The target is shikimate kinase from Bacteroidota: MRIFIIGFMASGKTTIGKKLATKLNLPFIDLDKVIEEQQKTTIRLLIYEFGEERFRQIEKEALEIIIKQNENAVISAGGGTPCFFDNMEKMNASGITIYLEVDIPILVSRLANSKTDRPLIWGKSKSDLTAYAQSLLEKRNPFYNLAKHKISGKNLSADDIISLVGLKPKM

The starting nanobody, numbered sequentially rather than by an antibody scheme: QVQLVESGGGLVQPRGSLRLSCAASGFTFSYYAVSWYRQAPGKEREMVSTISGSSSLTNYSDSVKGRFTISRDNAKNTVYLHMNSLKPEDTAVYYCNAVMTDGSPWGQGTQVTVSS

Predicted starting complex, target first:
């Protein structure tokens, strides 16, 4: 059983995905961390050195390998992953896709206070972050809404996912 | 430089048909999803349809589902919107845009007018 967690940056994919994996007794895989480990560099430096199109090709290949090698896992995808190539189709065909829908003010607050290296927003002010998030989410929403399941709100939890999808927690 | 150029708009009678074209240049076209949007006078721009880079996934707004069909030809770097059973409420300027992290620029669009 593969479960893909998708959503905008700072939507809580990693935190909720880890908790979900623990409750289901499944491995947790963070696609962005797998890429960074394989490339031996950060995504920010990878994009700076080689450009976004090279990164998206690496991301596509990493997603394909993760699907092939992991029949049972919770997988957190990157915020842009669903929007490139056939990645969303591959995730929908191979597992349960769950969109974490979080309001833009909450996303911006988390991004503004985060210490995580986020290559696509580095150096932006809070007002610039809001405009950027609004524009990018408008364009990404058609792909996020192709997920098999959507949960919305500010206090999303792994138990909400288990209930929504009808999953069986670890005994 | 990223460029998307819309064409094929015009004046059409109700229940008529039109095909819009979106010609793309300046990026690796097959990597990117492309969406059609429309903006009627005094209204916000709204998504109409989107197609994945591989053409394997399409999405439609409820207002056009069953009447409009999106397609792409990656060899020609072109996305199409086939509009059938047109209604006066479909009157708008139509734009295409690629789903890019840094954003693609908006073109000037193509006007579709369905007579009442």
């Amino acid at each position: 059983m593969r479960i893909f967690i998708i959503g905008f940056m700072a939507s809580g994919k990693t935190t909720i995905g880890k908790k979900l994996a623990t409750k289901l007794n499944l491995p947790f895989i963070d696609l962005d961390k797998v890429i960074e480990e394989q490339q031996k560099t950060t995504i920010r430096l990878l994009i700076y050195e080689f450009g976004e199109e090279r990164f998206r090709q690496i991301e596509k290949e990493a997603l394909e390998i993760i699907i092939k090698q992991n029949e049972n896992a919770v997988i957190s995808a990157g915020g842009g992953t669903p929007c490139f190539f056939d990645n969303m189709e591959k995730m929908n065909a191979s597992g349960i896709t769950i969109y974490l829908e979080v309001d833009i003010p909450i996303l911006v607050s988390r991004l503004a206070n985060s210490k995580t290296d986020r290559p696509l927003i580095w150096g932006k002010s809070k007002s610039d972050l809001t405009a950027y998030a609004q524009s990018l989410l408008e364009k990404r929403n058609p792909f996020y809404n192709l997920a098999k399941h959507k949960i919305s709100g500010k206090n999303l939890s792994a138990d909400d996912i288990i209930s929504l999808v009808g999953l069986k927690p670890k005994m | 430089q990223v460029q998307l150029v819309e064409s094929g708009g015009g004046l059409v009678q109700p229940r008529g048909s039109l095909r819009l074209s979106c010609a793309a240049s300046g990026f690796t076209f097959s990597y990117y999803a492309v969406s059609w949007y429309r903006q009627a006078p005094g209204k916000e721009r709204e998504m109409v349809s989107t197609i994945s880079g591989s053409s394997s996934l399409t999405n439609y707004s409820d207002s056009v589902k069953g009447r409009f069909t999106i397609s792409r030809d990656n060899a020609k770097n072109t996305v199409y919107l086939h509009m059938n059973s047109l209604k006066p409420e479909d009157t708008a300027v139509y734009y295409c845009n690629a789903v890019m992290t840094d954003g693609s620029p908006w073109g000037q669009g193509t006007q579709v007018t369905v007579s009442s």

All structures and binding outcomes here are computer predictions, not measurements.

## Variant 1: Y31, S56, A98

The binder changes are Y to W at position 31, S to F at 56 and A to L at 98. Y31 rests against target E53 and F85, S56 hydrogen-bonds to target E89, and A98 grazes target K139.

By the model, this variant is far less likely to bind than the start, which remains the parent. It has no reliable pose, and the three enlargements can't be judged separately.

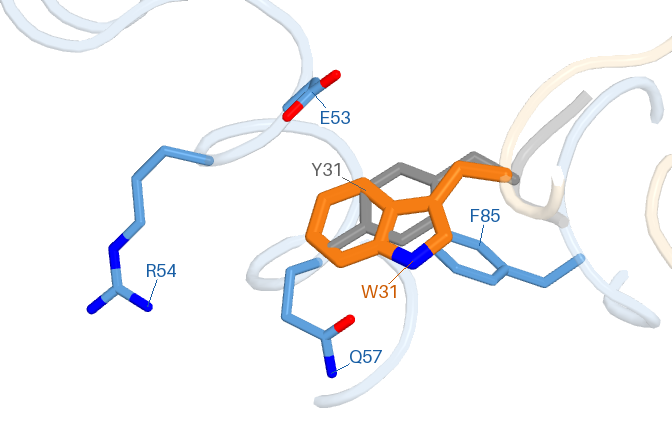
Y to W at position 31, old side chain gray and new orange, with target E53, Q57 and F85 in blue. Throughout, dashed lines are the polar contacts of just the one model drawn; some don't hold up in repeat predictions, and the text doesn't count them.

## Variant 2: Y31

The only change is Y to K at position 31, where the ring contacts target E53 and F85 and the backbone pairs with F85.

Predicted binding becomes much less likely, with no dependable placement. Lysine might seem a good partner for glutamate, but it probably can't replace the ring's broad packing surface.

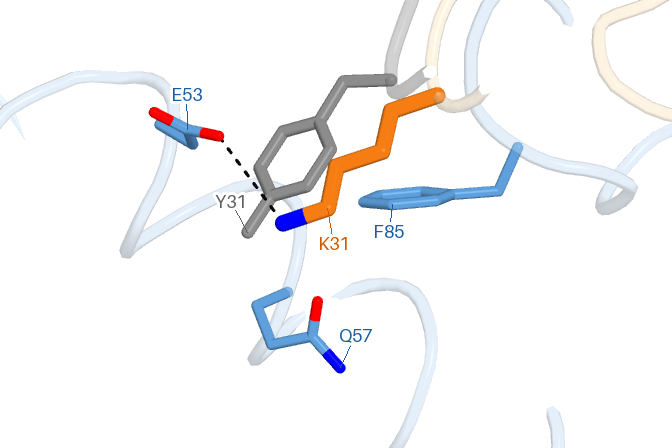
Y to K at position 31, beside target E53, Q57 and F85.

## Variant 3: Y32

Y to S at position 32 replaces a tyrosine that hydrogen-bonds to target E53 and lies against E53 and F84.

The model finds this less likely to bind. S32 keeps only the F84 contact, and binder T28 also loses its bonds to E53, although binder Y31 and A33 gain contacts. Serine is probably too short to hold E53 in place.

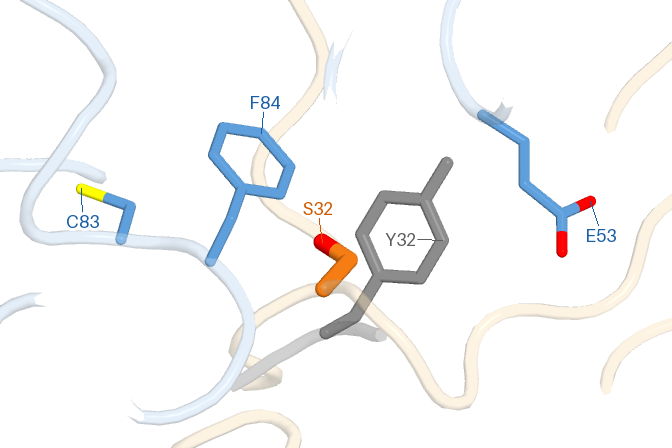
Y to S at position 32, with target E53, C83 and F84.

## Variant 4: N97, A98, G103

CDR3 takes N to A at position 97, A to R at 98 and G to Y at 103. N97 hydrogen-bonds to target K139, which the other two only brush.

Binding is less likely, by the model. A97 still touches K139 and Y103 reaches target Y132 and S135, but the N97 bond is gone, as is one from binder T101 to target R140. The added packing may not repay those losses.

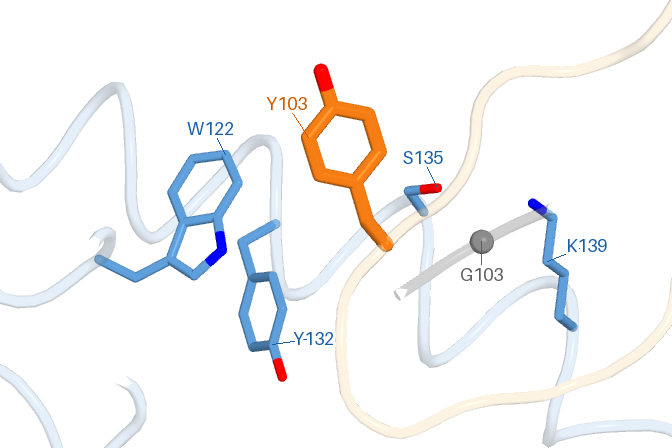
G to Y at position 103, near target Y132, S135 and K139.

## Variant 5: T28, L57, N97

This combines T to R at position 28, L to K at 57 and N to Q at 97. T28 and N97 hydrogen-bond to target E53 and K139 respectively, while L57 leans on target M88, E89 and L146.

The model rates it far less likely to bind and can't place it reliably. Three contact sites change together, so none can be singled out.

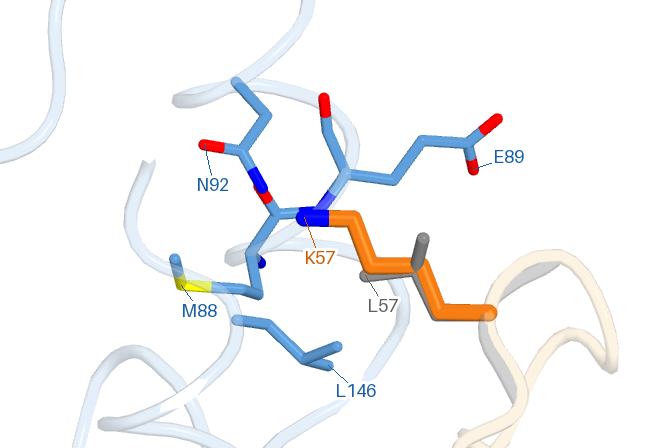
L to K at position 57, overlaid on the parent's pose near target M88, E89 and L146.

## Variant 6: F27

F to A at position 27 trims a CDR1 residue that only skims target E53.

The variant is much less likely to bind in the model, and its pose is uncertain. Target contacts don't explain this. Perhaps a sizeable hydrophobic side chain here supports the loop.

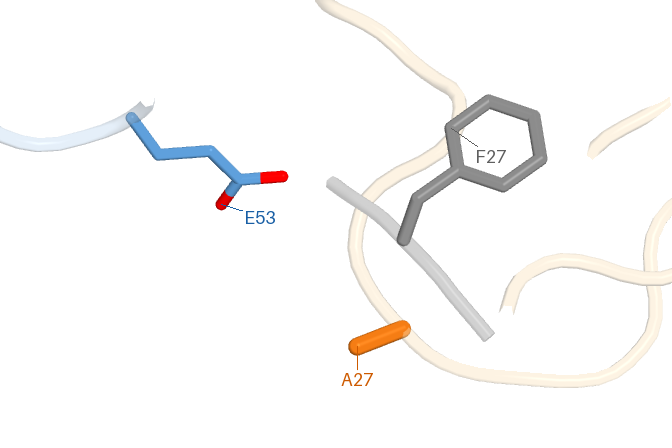
F to A at position 27, overlaid on the parent's pose beside target E53.

## Variant 7: A33, L57, S104

Here the changes are A to L at position 33, L to K at 57 and S to V at 104. A33 sits against target F143, L57 against target M88, E89 and L146, and S104 just reaches target K139.

The modelled chance of binding falls sharply, and no convincing complex forms. Leucine may crowd the space beside F143, though that change isn't tested alone.

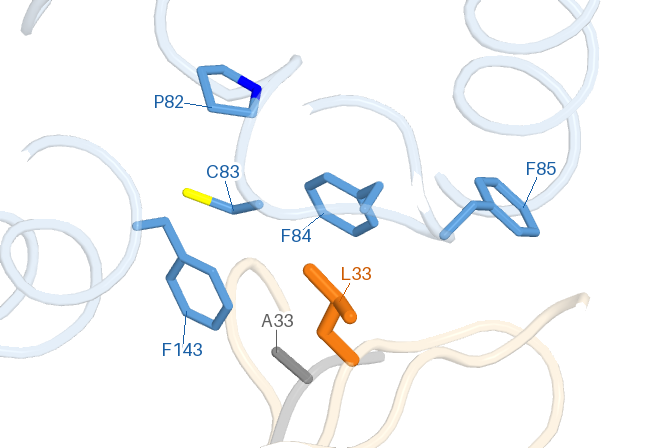
A to L at position 33, among target C83, F84, F85 and F143.

## Variant 8: Y32

Y to F at position 32 removes just the hydroxyl that bonds to target E53.

This is less likely to bind, according to the model. The ring still meets target E53 and F84, which suggests the hydrogen bond itself matters.

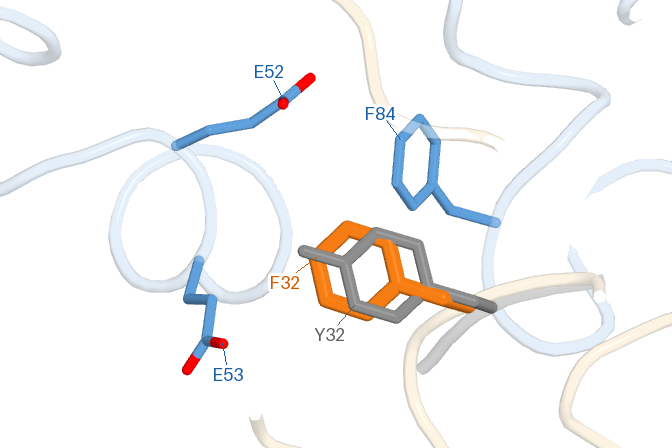
Y to F at position 32, with target E52, E53 and F84.

## Variant 9: V34

V to M at position 34 alters a CDR1 residue with no consistent target contact.

The model finds it more likely to bind, and it becomes the parent. M34 has no steady contact either, so the interface offers no explanation. Methionine may fill the nanobody's core better beneath CDR1.

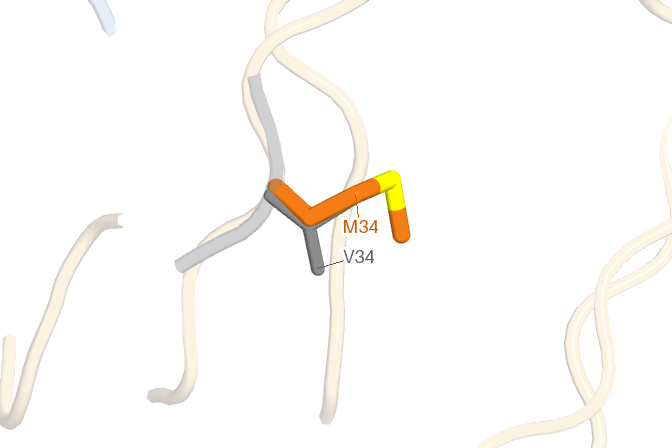
V to M at position 34, with no target residue close enough to show.

## Variant 10: T28, Y32, S104

The changes are T to A at position 28, Y to M at 32 and S to G at 104. T28 and Y32 both hydrogen-bond to target E53, and S104 grazes target K139.

Binding is predicted to be far less likely, with no trustworthy pose. Removing both hydroxyls that hold E53 is a plausible cause, although the glycine could contribute.

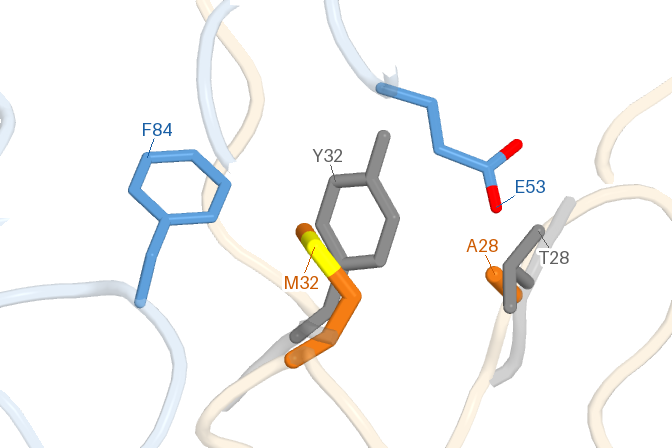
Y to M at position 32 and T to A at 28, by target E53 and F84.

## Variant 11: V99

V to Y at position 99 enlarges a CDR3 residue nestled against target C83, K139 and R140.

By the model, the result is far less likely to bind. It finds no clear placement, probably because the ring is too large for this spot.

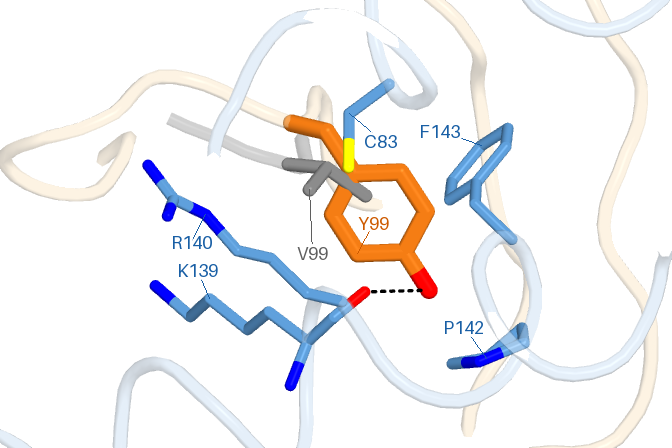
V to Y at position 99, near target C83, K139, R140 and F143.

## Variant 12: F27, I51, V99

This variant has F to L at position 27, I to R at 51 and V to G at 99. F27 and I51 lightly touch target E53 and F143 respectively, while V99 contacts target C83, K139 and R140.

It is far more likely to bind, by the model, and all three changes pass into the new parent. The G99 backbone hydrogen-bonds to R140, and binder Y37 bonds to the backbone of target E138. L27 and R51 remain marginal contacts. Dropping the valine may let the backbone approach, while leucine may preserve the loop support that alanine couldn't, but no change is isolated.

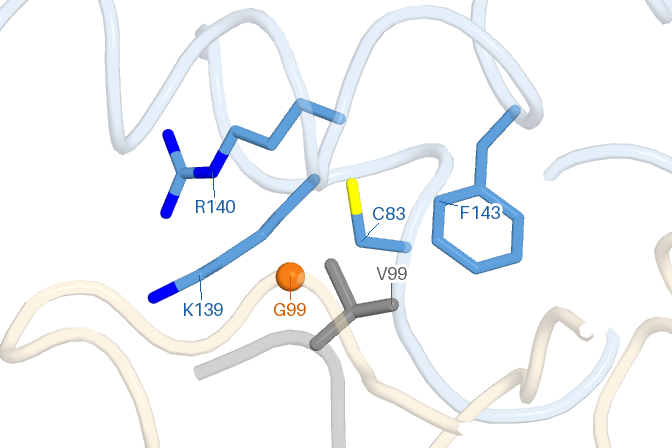
V to G at position 99, with target C83, K139, R140 and F143.

## Variant 13: S52, G99, S104

Next come S to N at position 52, G to P at 99 and S to N at 104. S52 brushes target F85 and E89, while the G99 and S104 backbones bond to target R140 and K139 respectively.

The model makes binding much less likely. Both backbone bonds survive and P99 adds packing, but binder S35 and Y37 lose contact with target P142. Proline or the larger N52 may nudge the framework away.

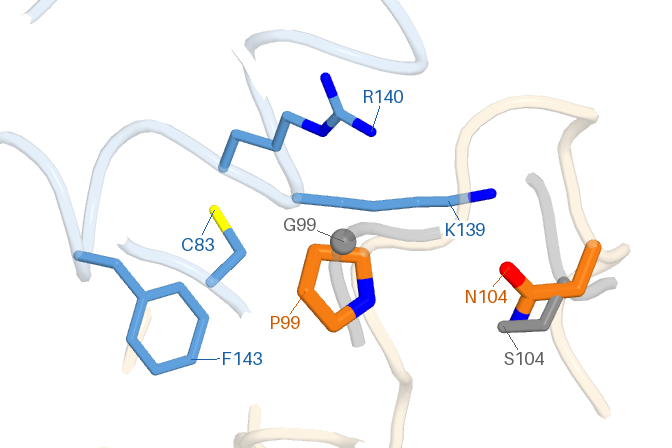
G to P at position 99 and S to N at 104, near target K139, R140 and F143.

## Variant 14: R51, L57, T101

R to I at position 51 restores the original residue, alongside L to K at 57 and T to S at 101. R51 skims target F143, and L57 contacts target M88, E89 and L146. T101 hydrogen-bonds to target E52, R56, Y132 and R140 and touches L120.

Predicted binding is more likely, so this becomes the parent. S101 keeps the hydrogen bonds without the L120 contact, K57 rests only on E89, and binder S52 gains a bond to target D86. Lysine may suit this acidic patch, though no salt bridge appears and the credit can't be divided. Its presence here suggests it wasn't the sole problem in variants 5 and 7.

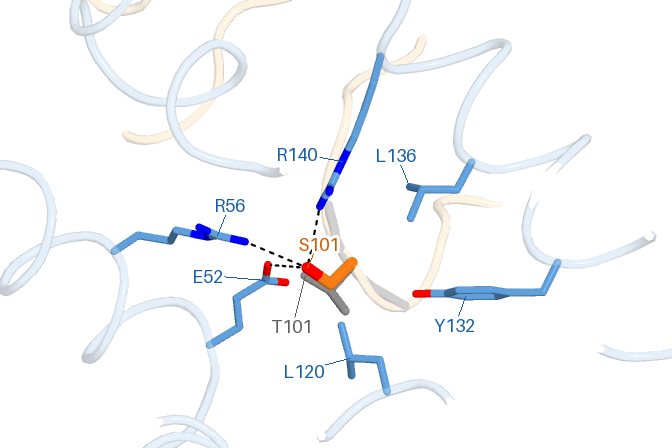
T to S at position 101, among target E52, R56, Y132 and R140.

## Variant 15: T50, G53, S104

The changes are T to S at position 50, G to D at 53 and S to Y at 104. T50 lies against target P142 and F143. The G53 backbone bonds to target F85 and D86, and that of S104 to target K139.

The variant comes out far less likely to bind in the model. S50 loses P142, while Y104 keeps its bond. D53 bonds to the backbone of D86 but brings two negative charges together, and binder S52 and S54 lose their bonds to D86. Repulsion is a likely contributor.

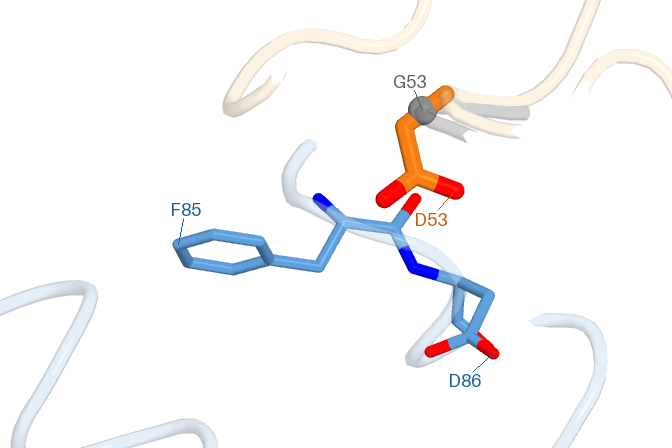
G to D at position 53, beside target F85 and D86.

## Variant 16: Y31, A98, G99

This one makes Y to Q at position 31, A to L at 98 and G to R at 99. Y31 contacts target E53, Q57 and F85, A98 grazes target K139, and G99 bonds to target R140.

By the model, binding is far less likely, and no reliable pose emerges. Losing the ring at 31 and crowding position 99 both fit earlier results, though L98 may also matter.

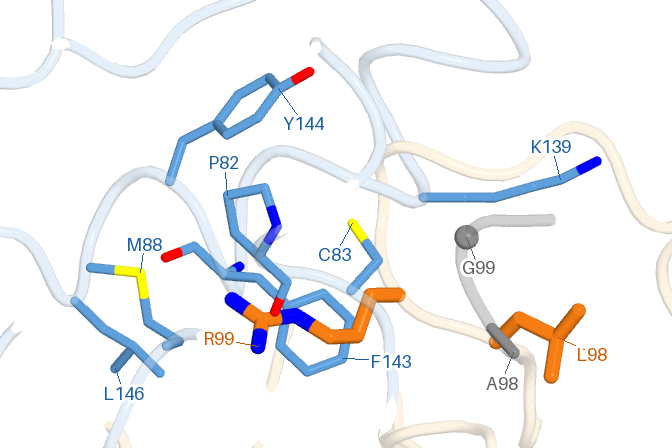
G to R at position 99 and A to L at 98, overlaid on the parent's pose near target C83, K139 and F143.

## What the predictions favor

The best design is variant 14, far more likely to bind than the start by the model. It carries the new residues L27, M34, K57, G99 and S101: QVQLVESGGGLVQPRGSLRLSCAASGLTFSYYAMSWYRQAPGKEREMVSTISGSSSKTNYSDSVKGRFTISRDNAKNTVYLHMNSLKPEDTAVYYCNAGMSDGSPWGQGTQVTVSS

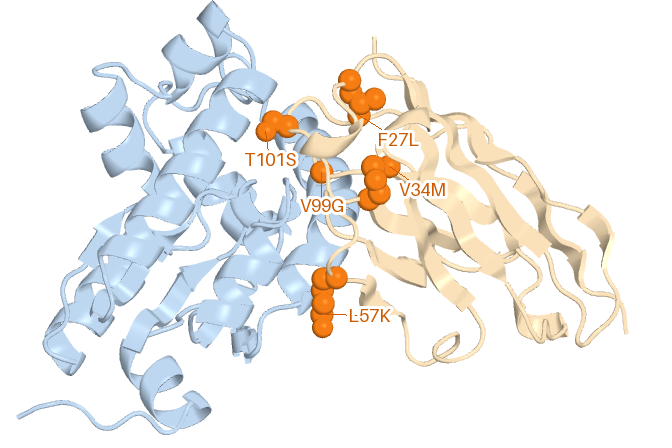
The final complex, target pale blue and binder pale orange, with side chains that differ from the start as orange spheres.

In the binder's CDR1, the predictions favor tyrosines at 31 and 32 against target F85 and F84, with the hydroxyls of T28 and Y32 holding target E53. They also favor a substantial hydrophobic residue at 27 and methionine at 34, probably as internal support.

Elsewhere, the favored contacts are largely small residues making hydrogen bonds. Binder S52, G53 and S54 engage target D86, G99 offers its backbone to target R140, and a small hydroxyl residue at 101 links target E52, R56 and R140. The framework joins in, with binder Y37 and M47 against target P142 and a salt bridge from binder R45 to target E138.

The predictions argue against lysine at 31, losing the hydroxyl at 32, alanine at 27 and bulk at 99. Less certainly, since these come only in combinations, they also disfavor a larger residue at 33 and a negative charge beside target D86.